# Changing a minibinder against a DUF4440 protein

The target is a DUF4440 domain-containing protein from Chloroflexota.

Target sequence: MDWVRFMNAGDVERLGSLFMPAAVWIPKDEPALEGWGAISGWFQRVFGSYQYQLSVSDPVVRFAGDWAVESARVLTIVAPLDGTESSTHNGAYTIIWRRRDDELWAIDRYIDDSG

Starting binder: KKKKKKSSKKYLKMAKVLADLLEDIFEEIDDDDDDDDNSSSRESRKEEYDTLKEIIIELLEEMQ

The two are predicted to dock like this:
Amino acid sequence: MDWVRFMNAGDVERLGSLFMPAAVWIPKDEPALEGWGAISGWFQRVFGSYQYQLSVSDPVVRFAGDWAVESARVLTIVAPLDGTESSTHNGAYTIIWRRRDDELWAIDRYIDDSG
Amino acid sequence: KKKKKKSSKKYLKMAKVLADLLEDIFEEIDDDDDDDDNSSSRESRKEEYDTLKEIIIELLEEMQ
Repeated sequence: MDWVRFMNAGDVERLGSLFMPAAVWIPKDEPALEGWGAISGWFQRVFGSYQYQLSVSDPVVRFAGDWAVESARVLTIVAPLDGTESSTHNGAYTIIWRRRDDELWAIDRYIDDSG
Repeated sequence: KKKKKKSSKKYLKMAKVLADLLEDIFEEIDDDDDDDDNSSSRESRKEEYDTLKEIIIELLEEMQ
């Protein structure tokens, strides 16, 4: 799960290689972020203030040609870098993957419903 | 009522995003009609769309 490792490392550049340019990400507590420009801005803001630790369980992937639907449960620990109290969230996510012309899979939609 | 309201909020958010996606894919296939009328590529993309739609419907039903 490359996107999980990159989230846990705070690696915005590597995350960028996994998103379609026009991808849409729907965060839990924020309006939808349309396009990699908005998504990368969010990542830069939160990784500047927080350390994320995601643990994924029960992943299910279903394929429809050049599209795939991934759903899973996720435990997310958000630890402020200033050392204040961490928060823990249980929930789920859905990722709509699209196969690109270079045959690599990229995120077209990320829907976060982790509580 | 609170339990149903919470479940309905998650369902509606997911359903809207996925419905918008399906509409976008359908429009992309429809946009190619003029150039590839007799192409098996168009039939393949329609089958792919139908399969994706079925997966999305099943996913939404599992959320209820």

All structures and changes in binding described here were predicted, not measured.

## 1. L21A, D24M and L59A

Predicted affinity fell far below that of the starting binder, and no reliable pose emerged. On the binder's first helix, L21 had packed against the target's W67, I96 and R109, while D24 formed a salt bridge with R109. Alanine probably left that patch uncovered, and methionine could not pair with a charge. L59, on the second helix, had only grazed the target.

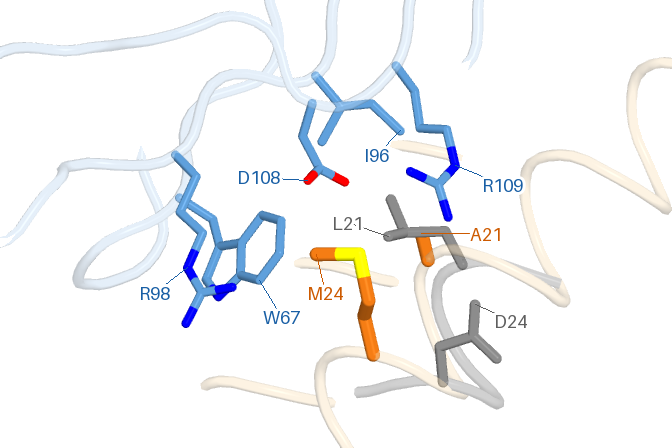
L21A and D24M near the target's W67, I96 and R109, with old side chains gray, new ones orange and target residues blue. In every panel, a dashed line is a polar contact in that particular model; a bond that most other predictions lack is treated as absent in the text.

## 2. M14Y, E48L and L59Q

These changes made for a worse binder in the prediction. On the second helix, E48 had hydrogen-bonded to the backbone of the target's loop residue D66, which a leucine side chain cannot do. Y14 kept methionine's contact with the target's I111, and Q59 gained a hydrogen bond to its S71, but the binder's L18 lost its packing.

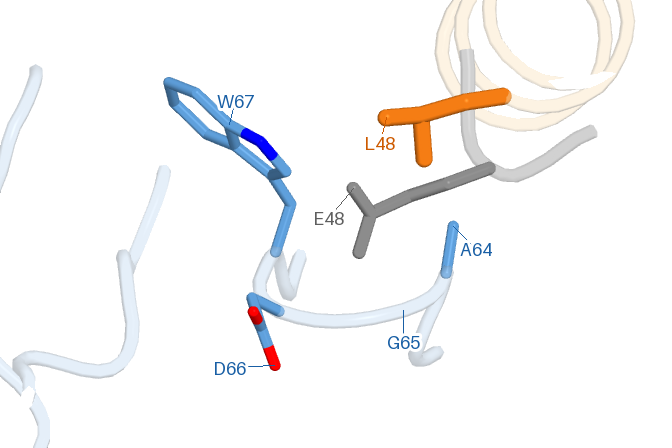
E48L beside the target's A64, G65, D66 and W67.

## 3. V17A, L21I and E28D

The predicted consequence was much weaker binding, with no dependable placement. V17 had covered the target's I26 and I111, and E28 had paired with its R98. Shortening both and branching residue 21 near the backbone may have left the first helix fitting poorly.

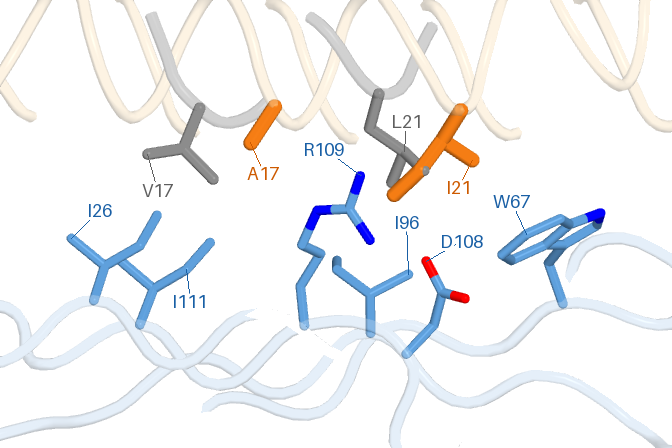
L21I and V17A near the target's I26, W67, I96 and I111.

## 4. A19Y, L21F and I25V

Computed affinity improved, and this became the working design. F21 met the same target residues as leucine, W67, I96 and R109, and its broad ring may have covered them better. V25 still touched the target's W67, while Y19 made no lasting contact. No single change could be credited.

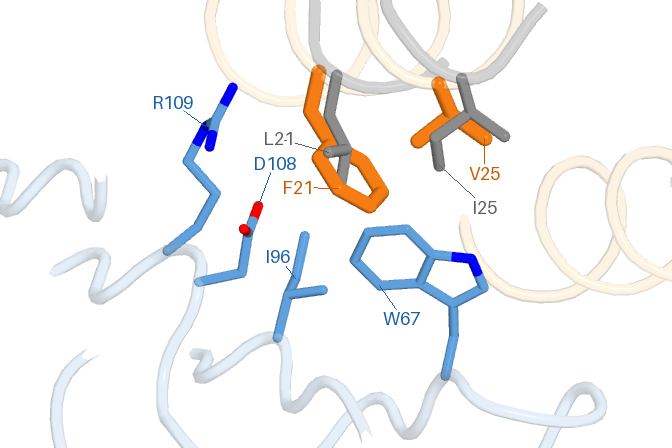
L21F and I25V with the target's W67, I96 and R109.

## 5. F21L, E28R and E48Q

The model judged this a worse binder than the working design. L21 lost touch with the target's R109, and R28 replaced a salt bridge with a like charge beside the target's R98, a plausible penalty. Q48 kept the backbone hydrogen bond to the target's D66 but no longer packed against A64 or W67.

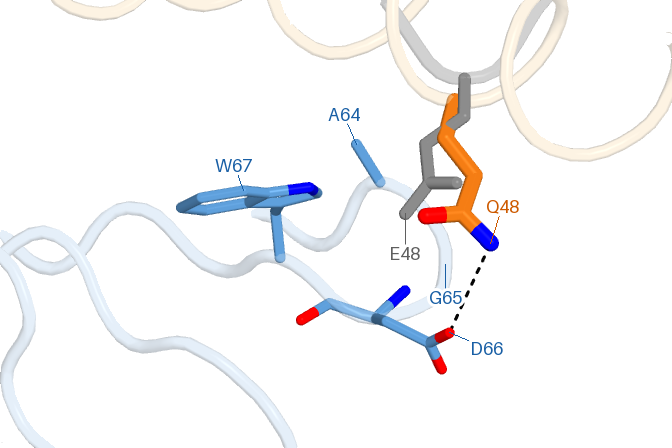
E48Q beside the target's A64, G65, D66 and W67.

## 6. K13Y, L18F and F21V

Binding was predicted to weaken greatly. Y13 added contact with the target's I26, and F18 lay against its T94 and I96 rather than I111. V21 kept phenylalanine's partners, so the contacts alone did not explain the drop, though valine offered them much less surface.

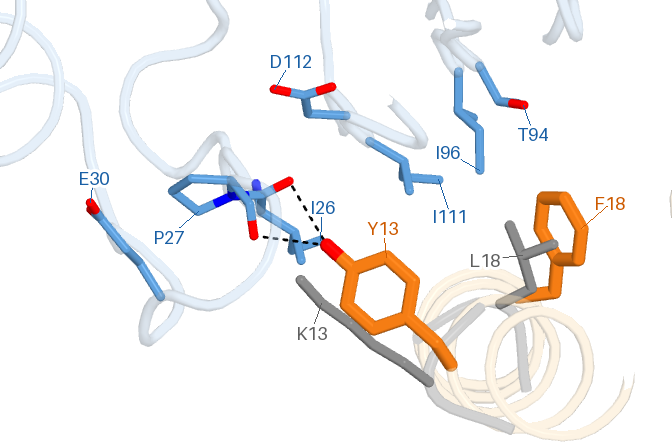
K13Y and L18F among the target's I26, P27, T94, I96 and I111.

## 7. K13R, M14L and V17F

Predicted affinity stayed about level, and the changes were not kept. R13 hydrogen-bonded to the backbone of the target's E30 instead of P27. L14 held the target's I111 but lost D113, while F17 extended valine's contacts to the target's V24 and R109. This stretch of the first helix appeared adaptable.

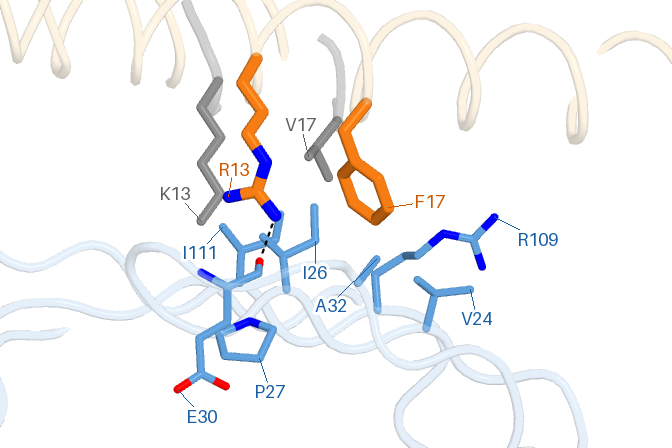
K13R and V17F near the target's V24, I26, P27, E30 and I111.

## 8. E28W, E48D, L52I and I55L

These changes gave a far worse predicted binder, whose position was uncertain. W28 gave up the salt bridge to the target's R98, and the shorter D48 may have missed the backbone of its D66. L52 had rested on the target's A64 and W67, and I55 on its R62 and V69; swapping isomers kept their hydrophobicity but altered their shapes.

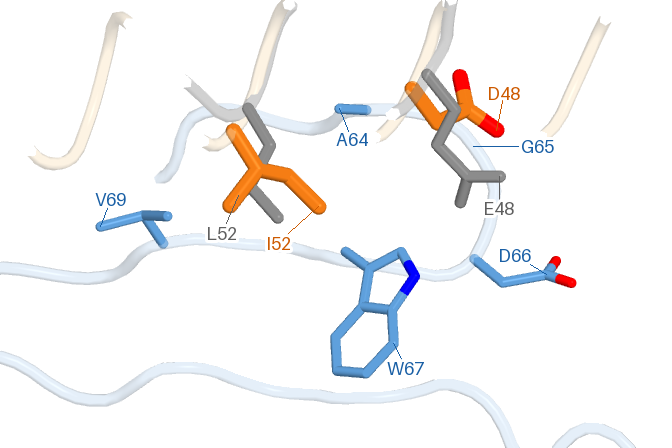
E48D and L52I near the target's A64, D66, W67 and V69.

## 9. V17Y, S40E and L59H

Modelled binding strengthened, making this the new working design. Where L59 had only brushed the target's strands, H59 hydrogen-bonded to its T94, a possible source of the gain. Y17 kept the target's I26 but lost I111, and the binder's L18 regained the target's I96. E40, in the binder's loop, formed no stable contact.

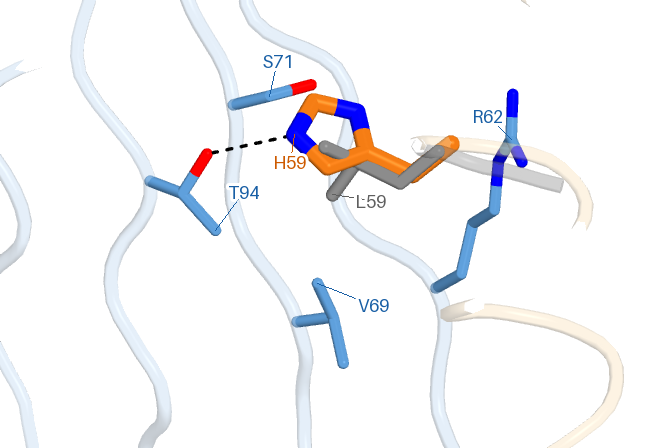
L59H with the target's R62, V69, S71 and T94.

## 10. M14R, E48Y and I55W

Predicted affinity dropped steeply, and the model could not place the binder reliably. Arginine brought a charge to where M14 had packed on the target's T94, I111 and D113. The large rings at 48 and 55 may have crowded the second helix away from the target's D66 loop and V69.

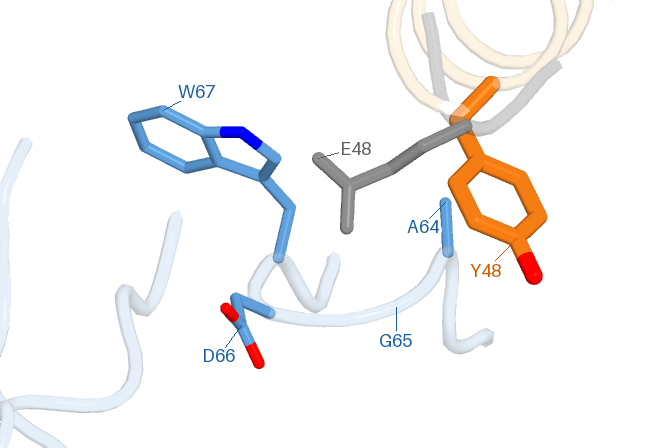
E48Y, laid onto the earlier design's pose, beside the target's A64, G65, D66 and W67.

## 11. F21Q, E48R and T51D

The computed result was a much poorer binder with no trustworthy pose. Q21 put a polar group on the hydrophobic patch at the target's W67 and I96, and D51 put a charge where threonine had touched its A64. R48 might have attracted the target's D66, but could not accept a backbone hydrogen bond as glutamate can.

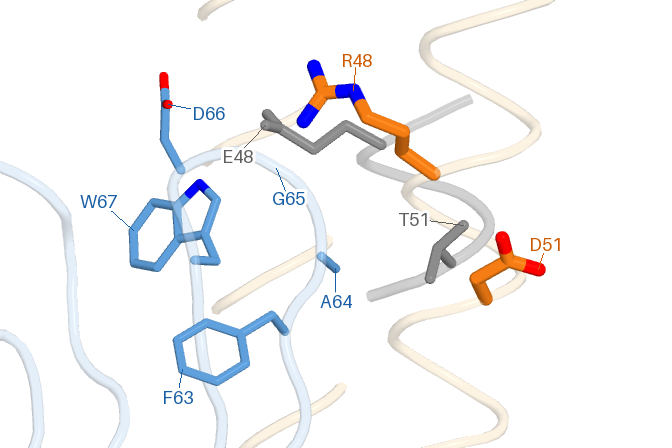
E48R and T51D near the target's A64, G65, D66 and W67.

## 12. E28F, E48D, L52A and E62Q

Binding weakened sharply in the prediction, leaving the pose unresolved. The binder's E28 and E62 had formed salt bridges with the target's R98 and R62, and both charges were removed. Shortening residues 48 and 52 probably also loosened the hold around the target's A64 and W67.

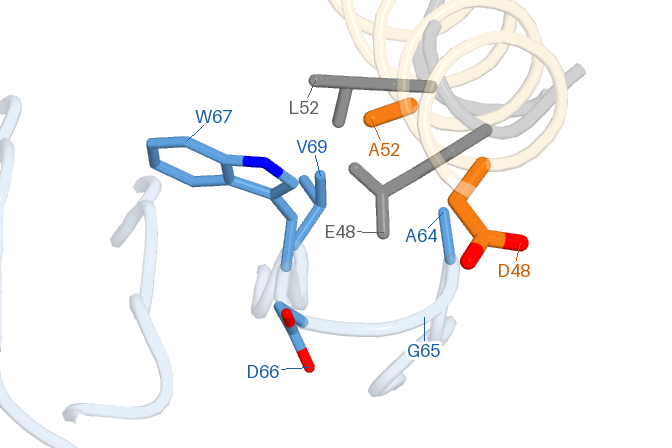
E48D and L52A near the target's A64, D66, W67 and V69.

## 13. E28Q, E48R, L52M and M63E

Modelled affinity was far below the working design's, without a credible docking. Q28 lacked the charge to pair with the target's R98, and R48 again displaced the glutamate at its D66 loop. Flexible M52 replaced the leucine on the target's W67, and E63 may have been repelled by its D113, which methionine had skimmed.

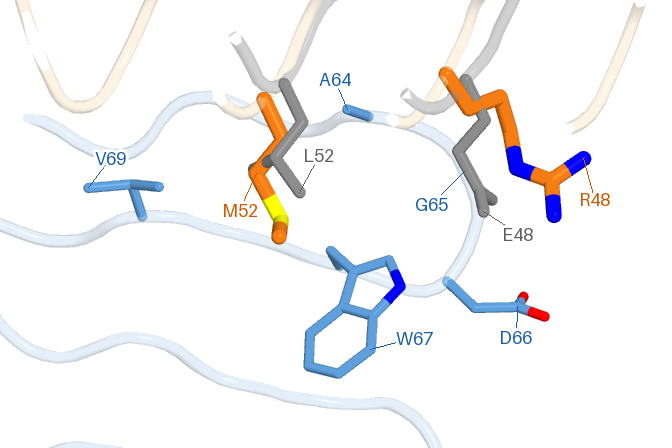
E48R and L52M near the target's A64, D66, W67 and V69.

## 14. E23K, F26K, K46M and I56V

This set made for a better predicted binder and was carried forward. None of the new side chains held a persistent target contact, and of the old ones only I56 had grazed the target, at V69. The contacts did not explain the gain; an effect on the binder's own fold or charge was possible.

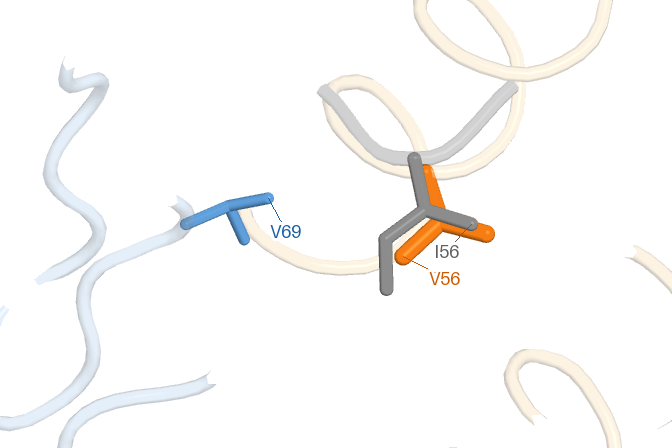
I56V near the target's V69.

## 15. L18F, E48L, L52D and E58T

The expected consequence was far weaker binding, with no convincing pose. D52 placed a charge against the target's A64 and W67, where burial would probably be costly. L48 and T58 gave up polar links to the target's D66 and R62, and F18 enlarged a residue already seated on its I96 and I111.

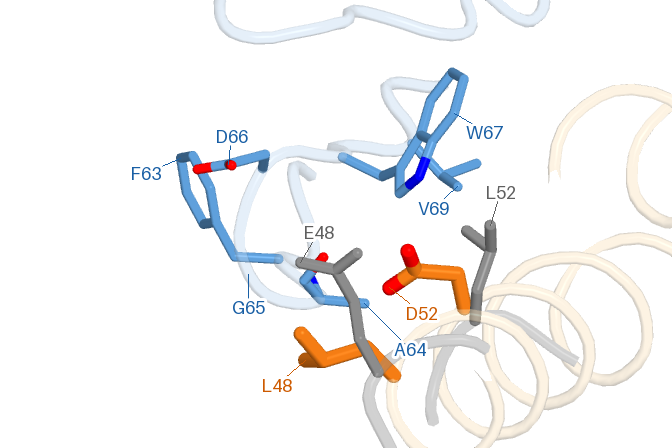
E48L and L52D, laid onto the earlier design's pose, near the target's A64, D66 and W67.

## 16. M14L, D20E and E43K

Computed affinity was roughly unchanged, so the working design stood. L14 kept the target's I111 and D113 while losing T94, suggesting that leucine could do most of methionine's job. Binder positions 20 and 43 had no regular partner before or after.

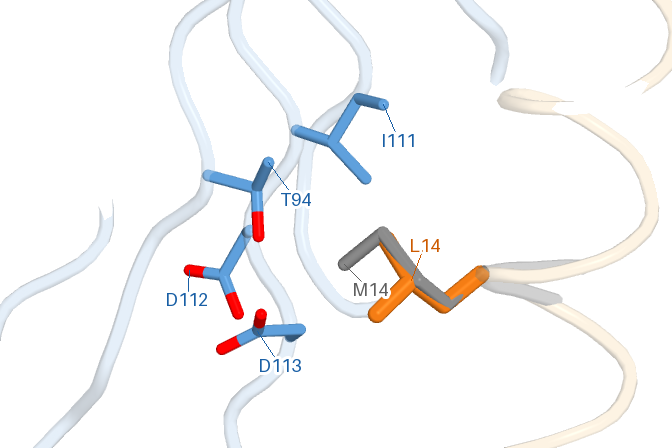
M14L with the target's T94, I111 and D113.

## 17. K13A, F21I, E48A and I55V

The prediction was for a far worse binder that could not be positioned with confidence. Alanines removed the side chains of K13, which had hydrogen-bonded to the backbone of the target's P27 and D112, and E48, which had done so at D66. The smaller I21 and V55 probably covered less of the target's W67 and V69, respectively.

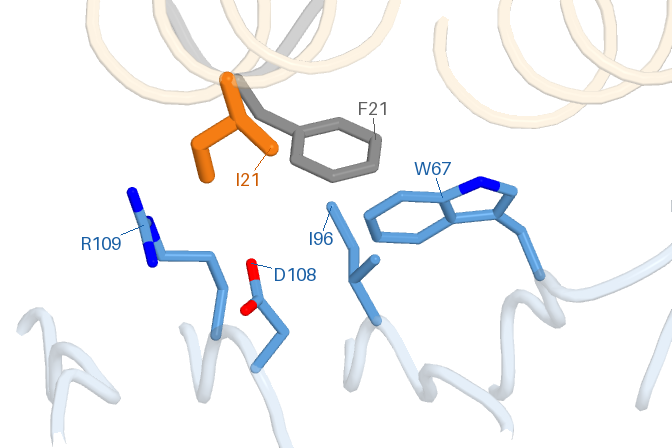
F21I with the target's W67, I96 and R109.

## What this target wants

The best was design 14, predicted to bind far better than the start. It carried A19Y, L21F and I25V, then V17Y, S40E and L59H, then E23K, F26K, K46M and I56V.

Final binder: KKKKKKSSKKYLKMAKYLYDFLKDVKEEIDDDDDDDDNSESRESRMEEYDTLKEIVIEHLEEMQ

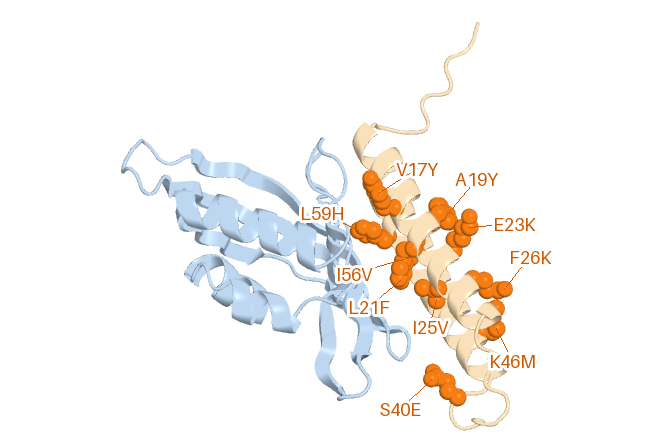
The whole final complex, with the target pale blue, the binder pale orange and side chains that differ from the start as orange spheres.

Changes always came in groups, so each preference is an inference. The predictions favor hydrophobic cover over the target's strands: the binder's F21 on W67 and I96, L18 on I96 and I111, L52 on A64 and W67, and I55 on V69. Methionine or leucine suited binder position 14, and aromatic rings were accepted at 17, over the target's I26.

Around this core, they favor acids at binder positions 24, 28 and 58, facing the target's R109, R98 and R62, and histidine at 59 to hydrogen-bond with its T94. They also favor glutamate at 48, despite the like charge of the target's D66: every design that replaced it fared worse.

They disfavor small, beta-branched or polar residues at binder position 21, phenylalanine at 18, charges at 51 and 52, reshaping 52 or 55, and giving up E28.